User: The target is the PRD domain protein from Thermoanaerobacterium thermosaccharolyticum.

Target sequence: MNDNITMRLDILLKGNAIDRETLSMTLKIDDLLKSYDTIYRNNEQYEMFITHIAMMIQRVKNNNYVNEVLDDDIYDEIKKCLSYKEAVDILEKIEGISNTILPESERRFIILHLCNLLERGCNK

Starting binder sequence: SEQMRREFQAFEREALAEHRRLVKAAEKNRRLSLRDRAAKILEIDQGSQQALVLFALGLVIKAMQ

Computed backbone of the complex, before any changes:
Amino acid sequence: MNDNITMRLDILLKGNAIDRETLSMTLKIDDLLKSYDTIYRNNEQYEMFITHIAMMIQRVKNNNYVNEVLDDDIYDEIKKCLSYKEAVDILEKIEGISNTILPESERRFIILHLCNLLERGCNK
Amino acid sequence: SEQMRREFQAFEREALAEHRRLVKAAEKNRRLSLRDRAAKILEIDQGSQQALVLFALGLVIKAMQ
Repeated sequence: MNDNITMRLDILLKGNAIDRETLSMTLKIDDLLKSYDTIYRNNEQYEMFITHIAMMIQRVKNNNYVNEVLDDDIYDEIKKCLSYKEAVDILEKIEGISNTILPESERRFIILHLCNLLERGCNK
Repeated sequence: SEQMRREFQAFEREALAEHRRLVKAAEKNRRLSLRDRAAKILEIDQGSQQALVLFALGLVIKAMQ
């Protein structure tokens, strides 16, 4: 676990933004992502993604998630990402770990983040 | 504590409302290409995450007083 990720998640737990179940699921997702050579985990973008995942899981658990869906035109542009297929595969594994069917609003934002992370890994 | 949870959730509701407003504005910004709109939306998401973490930190510090 990256020290900055641990610190962010601990702040969220102690501030009662997430519960221990959400923390456990998030740590499993972080561990999953270690298996992807295409994701550079030691950077602020990755840290923010893991933080987003934790808060998203907690929002879905609390039935307090975002209903706003990224416009189709924007999402169609995101789909042009060379890593889009890999991003979808990772998202499906995240849904499995979180034992949650994510609403489309959350799915599109997660895909946006994943495409960004996967592109940054390729630029190393 | 339950009070901390309620305070975070109240802030999160406001932060998510602001996030929605900023995202909608970016989606409609015809001065930007679709790719640049997507990049702007990513920045908006990241800023919202930072605000939420900082607010949670403030709650933790307040509880230590």

Reply: Every structure and effect on binding discussed here is computed by a structure prediction model, so each is presumably a reasonable guess, but none is a measurement.

User: What does R13S do in the binder's first helix?

Reply: The variant ranks about level with the starting design, which remains the baseline. Binder Arg13 only grazes target Asn64, and serine makes no lasting contact, so the long, positive side chain seems to contribute little here.

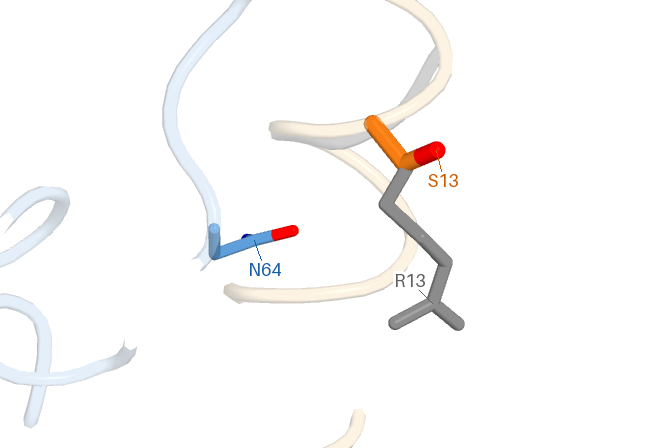
R13S beside target Asn64, with the old side chain in gray, the new one in orange and the target residue in blue. The close-ups each come from a single predicted structure, whose polar contacts are dashed; the text follows the consensus of the predictions, so the two can differ.

User: What about L34R, in the second helix?

Reply: Predicted binding is essentially unchanged. Binder Leu34 lies against target Asp73 and Glu77, and arginine keeps both while also reaching Ile74. A positive charge looks suited to these acidic neighbours, but no salt bridge appears. The edit is not kept.

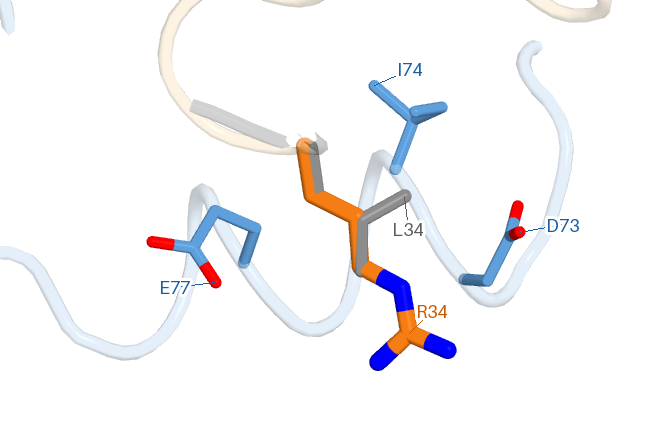
L34R with target Asp73, Ile74 and Glu77.

User: How does Q46N fare in the same helix?

Reply: It ranks much like the baseline and is set aside. Binder Gln46 hydrogen bonds to target Gln45 and rests on Met48. The shorter asparagine retains the packing without the hydrogen bond, which suggests that this bond is dispensable.

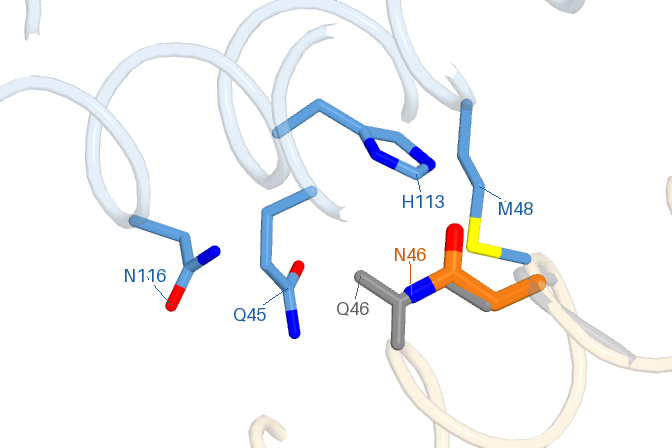
Q46N among target Gln45, Met48, His113 and Asn116.

User: And R35Y/D45R, both in the second helix?

Reply: This variant is predicted to bind more weakly, so neither edit stays. Binder Arg35 leans on target Glu77, which tyrosine hardly reaches. Binder Asp45 sits against target Phe109 and hydrogen bonds to His113. Arginine there keeps Phe109 but bonds to His52 instead, and brings its positive charge near target Arg59. Repulsion is a plausible cost, though the effects of the two edits cannot be separated.

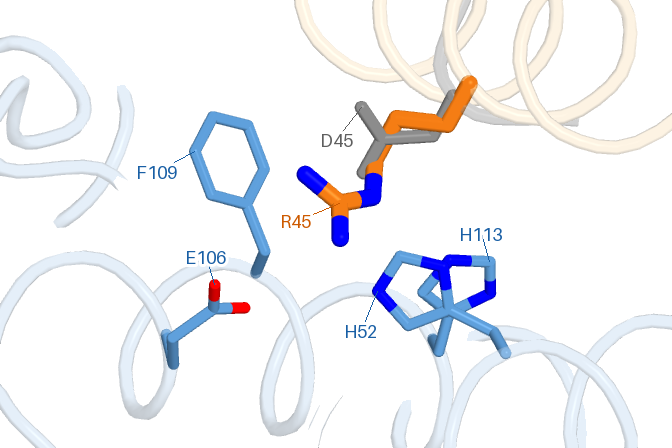
D45R with target His52, Glu106, Phe109 and His113.

User: What happens with R37Q/L42N, also in that helix?

Reply: It ranks far lower and is dropped. In the baseline, binder Arg37 contacts target Ile74, while binder Leu42 nestles against target Leu112, His113 and Asn116. The variant cannot be placed reliably on the target, so its contacts are unknown. Putting a small polar amide where leucine packed could be costly, but either edit may be responsible.

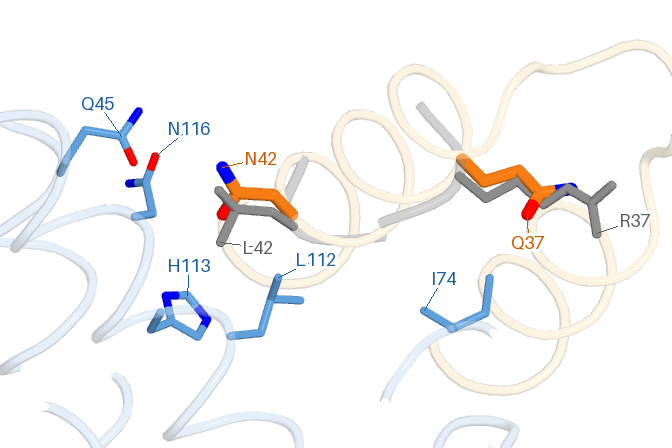
R37Q/L42N laid onto the baseline pose, with target Gln45, Ile74, Leu112, His113 and Asn116.

User: What does E12R/R35K give, with an edit in each helix?

Reply: It is expected to be a much weaker binder, and the baseline stands. Binder Glu12 forms a salt bridge with target Arg59, so arginine would replace an attraction with a pair of like charges. Lysine at binder position 35 preserves the charge beside target Glu77. The reversal is chemically the likelier cause, but it is not tested alone, and the variant has no dependable bound structure.

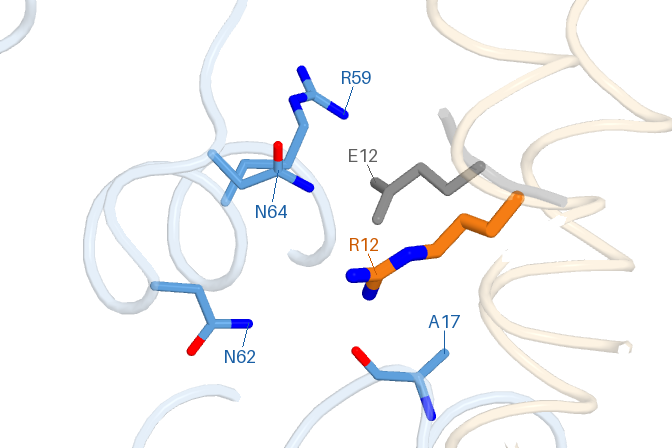
E12R laid onto the baseline pose, with target Ala17, Arg59, Asn62 and Asn64.

User: How about D45S?

Reply: The ranking hardly moves, and aspartate stays. Like binder Asp45, serine touches target Phe109 and hydrogen bonds to His113. This second-helix site apparently needs no negative charge if a small polar group can make the same bond.

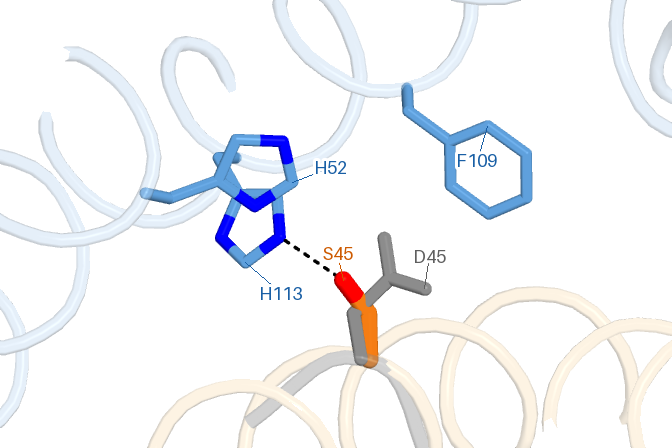
D45S with target His52, Phe109 and His113.

User: What comes of H19S/R37Q, across both helices?

Reply: It performs about as well as the baseline in silico and is not adopted. Binder His19 packs against target Phe109, and serine gives that up. Binder Gln37 still meets target Ile74, as arginine does. Since glutamine is tolerated here, suspicion for the earlier R37Q/L42N result shifts toward L42N, although the partner edits differ.

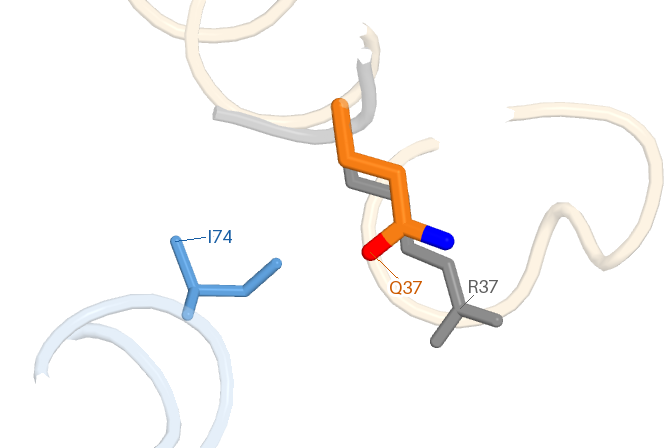
R37Q beside target Ile74.

User: And L42F/V60I, along the second helix?

Reply: The pair underperforms in silico and is discarded. Binder Phe42 keeps leucine's target partners, Leu112, His113 and Asn116, and adds Gln45. Binder Ile60 extends valine's contact with target Lys14 to Ile11 and Gly15. Meanwhile, binder Ile41 loses target Leu112. The extra bulk may disturb nearby packing despite touching more of the target, but neither edit can be singled out.

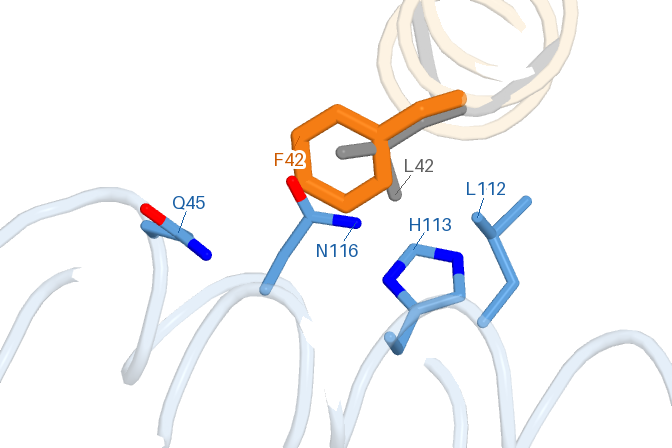
L42F with target Gln45, Leu112, His113 and Asn116.

User: What is the effect of V53A/L59M, in the same helix?

Reply: Binding is predicted to stay about the same, so the baseline holds. Binder Val53 only brushes target Arg8, Ile11, Leu12, Thr51 and Met55, and alanine remains faintly in touch with Leu12 and Met55. At binder position 59, leucine and methionine both just skim target Gly15. Neither site seems to have much packing to lose.

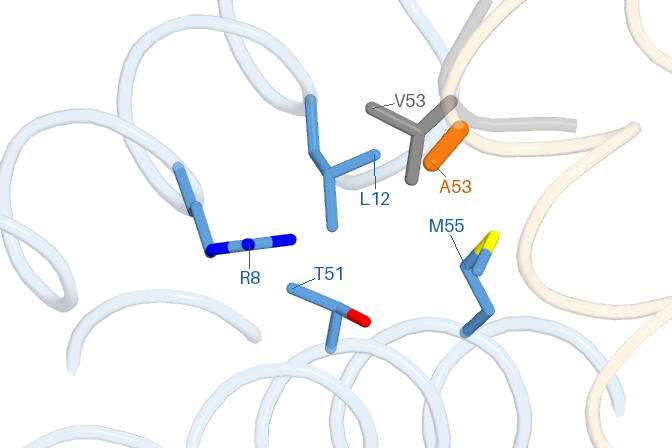
V53A with target Arg8, Leu12, Thr51 and Met55.

User: How does nearby L57Y compare?

Reply: It ranks alongside the baseline and is not retained. Binder Leu57 rests on target Ile11, and tyrosine does likewise. The aromatic ring fits but finds no additional partner.

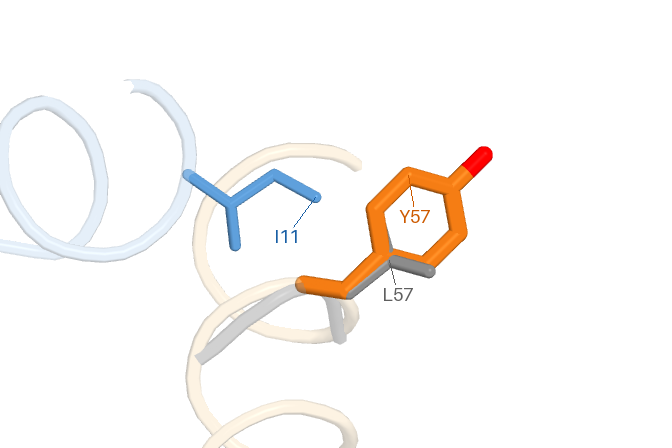
L57Y beside target Ile11.

User: What about L16R/Q46L, one in each helix?

Reply: No real change in affinity is predicted. Binder Leu16 contacts target Val66, whereas arginine hydrogen bonds to the backbone of target Asn64 and lies against the similarly charged Arg59. Binder Leu46 trades glutamine's hydrogen bond for packing across target Gln45, Met48 and His113. Gains and costs may cancel, and neither edit is carried forward.

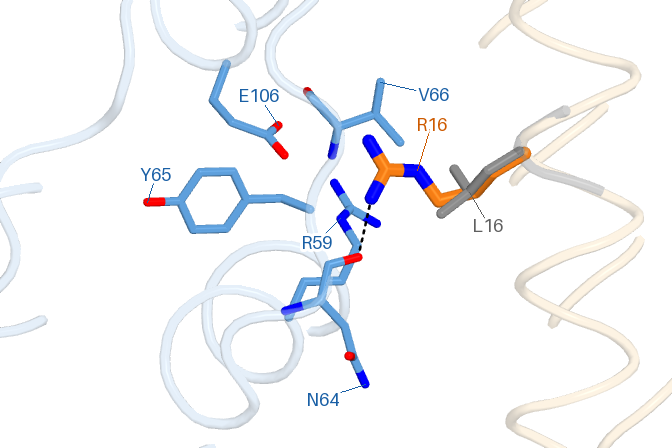
L16R with target Arg59, Asn64, Tyr65, Val66 and Glu106.

User: What does R37M do?

Reply: It ranks far worse, so arginine stays. Binder Arg37, in the second helix, lies against target Ile74, but with methionine no trustworthy binding arrangement emerges. The contacts do not explain this, since methionine should suit an isoleucine neighbour. Glutamine is tolerated in H19S/R37Q, so polarity may matter more than positive charge.

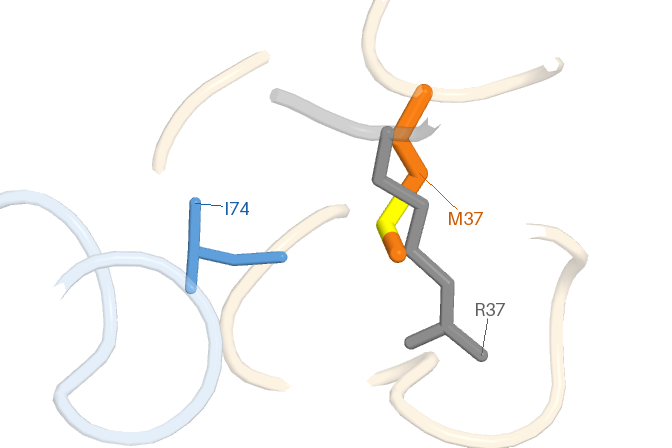
R37M laid onto the baseline pose, beside target Ile74.

User: How does H19S/V53F fare, with an edit in each helix?

Reply: This variant is predicted to bind more tightly and becomes the baseline, with both edits kept. Where binder Val53 makes only glancing contacts, phenylalanine packs against target Arg8, Ile11 and Leu12. Binder Ser19 again gives up target Phe109. Elsewhere, binder Phe8 gains target Met55, while binder Lys24 loses its salt bridge to target Glu68. A reasonable inference is that the large ring fills a mostly hydrophobic space that valine cannot, though no variant isolates V53F.

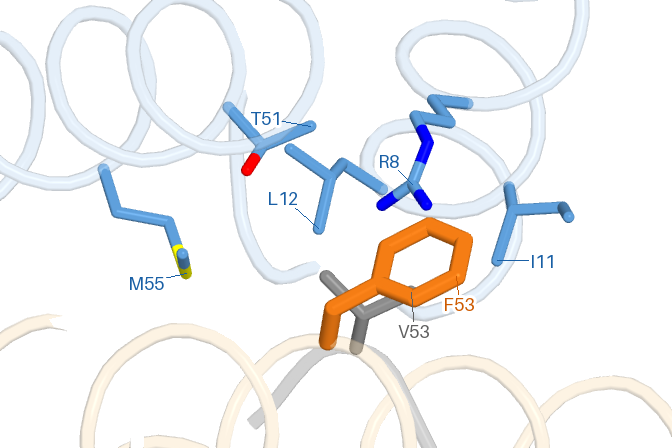
V53F among target Arg8, Ile11, Leu12, Thr51 and Met55.

User: From that baseline, what does Q46L/L52A do in the second helix?

Reply: It ranks about the same and is left behind. Binder Gln46 has only slight contacts in this baseline, and leucine settles against target Met48 and His113. Shortening binder Leu52 to alanine largely removes its contact with target Met55. One change may offset the other, or both may matter little.

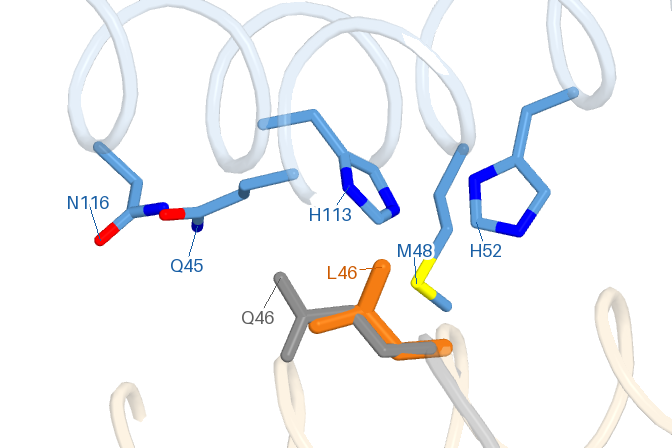
Q46L with target Gln45, Met48, His52, His113 and Asn116.

User: And E14R, in the first helix?

Reply: Expected binding is neither stronger nor weaker, so glutamate remains. Neither side chain at binder position 14 engages the target consistently, which probably explains why the charge can be reversed.

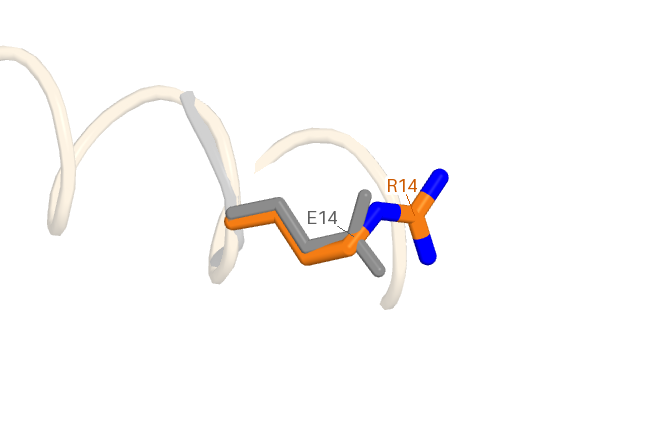
E14R on the binder, with no target residue close enough to draw.

User: What about N29D, in the loop between the helices?

Reply: The variant matches the baseline in silico and is not taken forward. Binder Asn29 has no persistent target partner, nor does the similarly sized aspartate, so the added charge seems to have little bearing on the interface.

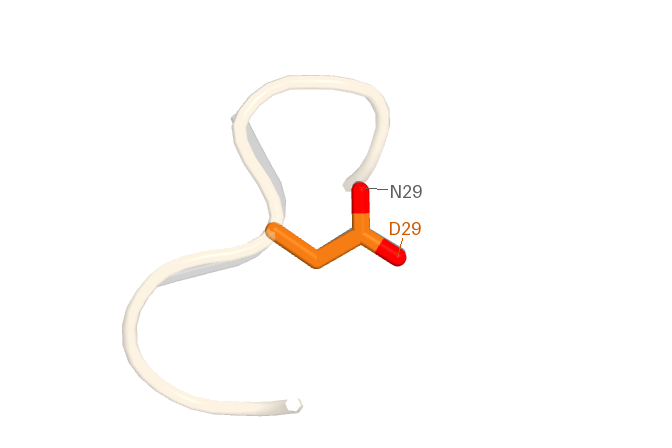
N29D on the binder, with no target residue near enough to show.

User: How does L57Y behave with binder Phe53 present?

Reply: Once again the ranking is about even, and leucine stays. Both side chains contact target Ile11, so a phenylalanine one helical turn away does not appear to create an advantage for tyrosine.

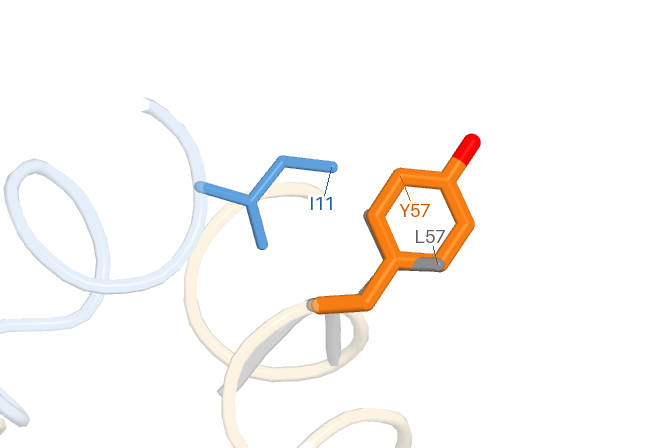
L57Y with target Ile11.

User: What does S48L do in the second helix?

Reply: It ranks higher and joins the baseline. Neither serine nor leucine at binder position 48 holds a contact with the target, so the effect looks indirect. Binder Ile41 regains target Leu112, binder Asp45 adds a hydrogen bond to target His52, and binder Gln49 reaches target Met48. In exchange, packing is lost between binder Val23 and target Phe109, binder Asp45 and target His113, and binder Leu52 and target Met55. Leucine favors helices more than serine does and may steady this segment, but the contacts alone do not establish the reason.

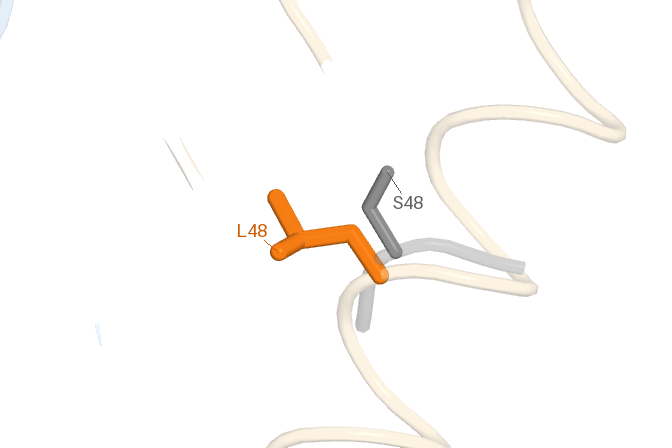
S48L on the binder, with no target residue within drawing range.

User: Which design is best overall?

Reply: It is H19S/S48L/V53F, which ranks far higher than the starting design and has a confidently predicted interface.

Its sequence is: SEQMRREFQAFEREALAESRRLVKAAEKNRRLSLRDRAAKILEIDQGLQQALFLFALGLVIKAMQ

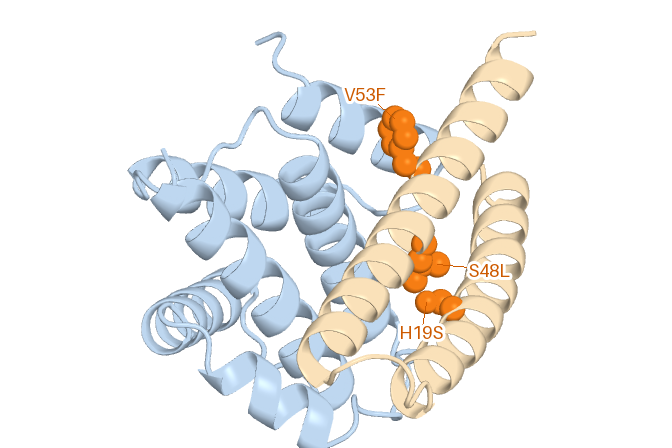
The whole final complex, with the target in pale blue, the binder in pale orange and the side chains that differ from the start as orange spheres.

User: What does this target want from a binder?

Reply: The predictions favor a second helix with hydrophobic packing on either side of a polar centre. On one side, binder Ile41 and Leu42 cover the target surface around Leu70, Phe109, Leu112 and His113. On the other, binder Phe53, Ala56, Leu57 and Val60 meet target Arg8, Ile11, Leu12 and Lys14. A large aromatic residue appears to suit binder position 53, with the caveat that it arrives together with H19S.

In the centre, binder position 45 does well with a small hydrogen-bonding side chain, aspartate or serine, facing target His113, while binder Gln49 bonds to target His52. Leucine is favored over serine at binder position 48 even without a direct contact. From the first helix, binder Phe8 supplies packing against target Ala17 and Met55, and acidic Glu12 pairs with target Arg59.

The clearest thing to avoid is methionine at binder position 37, where the long, polar arginine or glutamine is accepted. On the less certain evidence of paired edits, the predictions also disfavor arginine at binder positions 12 and 45, both within reach of target Arg59, and replacing binder Leu42 with either polar asparagine or bulky phenylalanine. Binder positions 13, 14, 29, 34, 46 and 57 tolerate the substitutions tried, with no clear gain in predicted binding.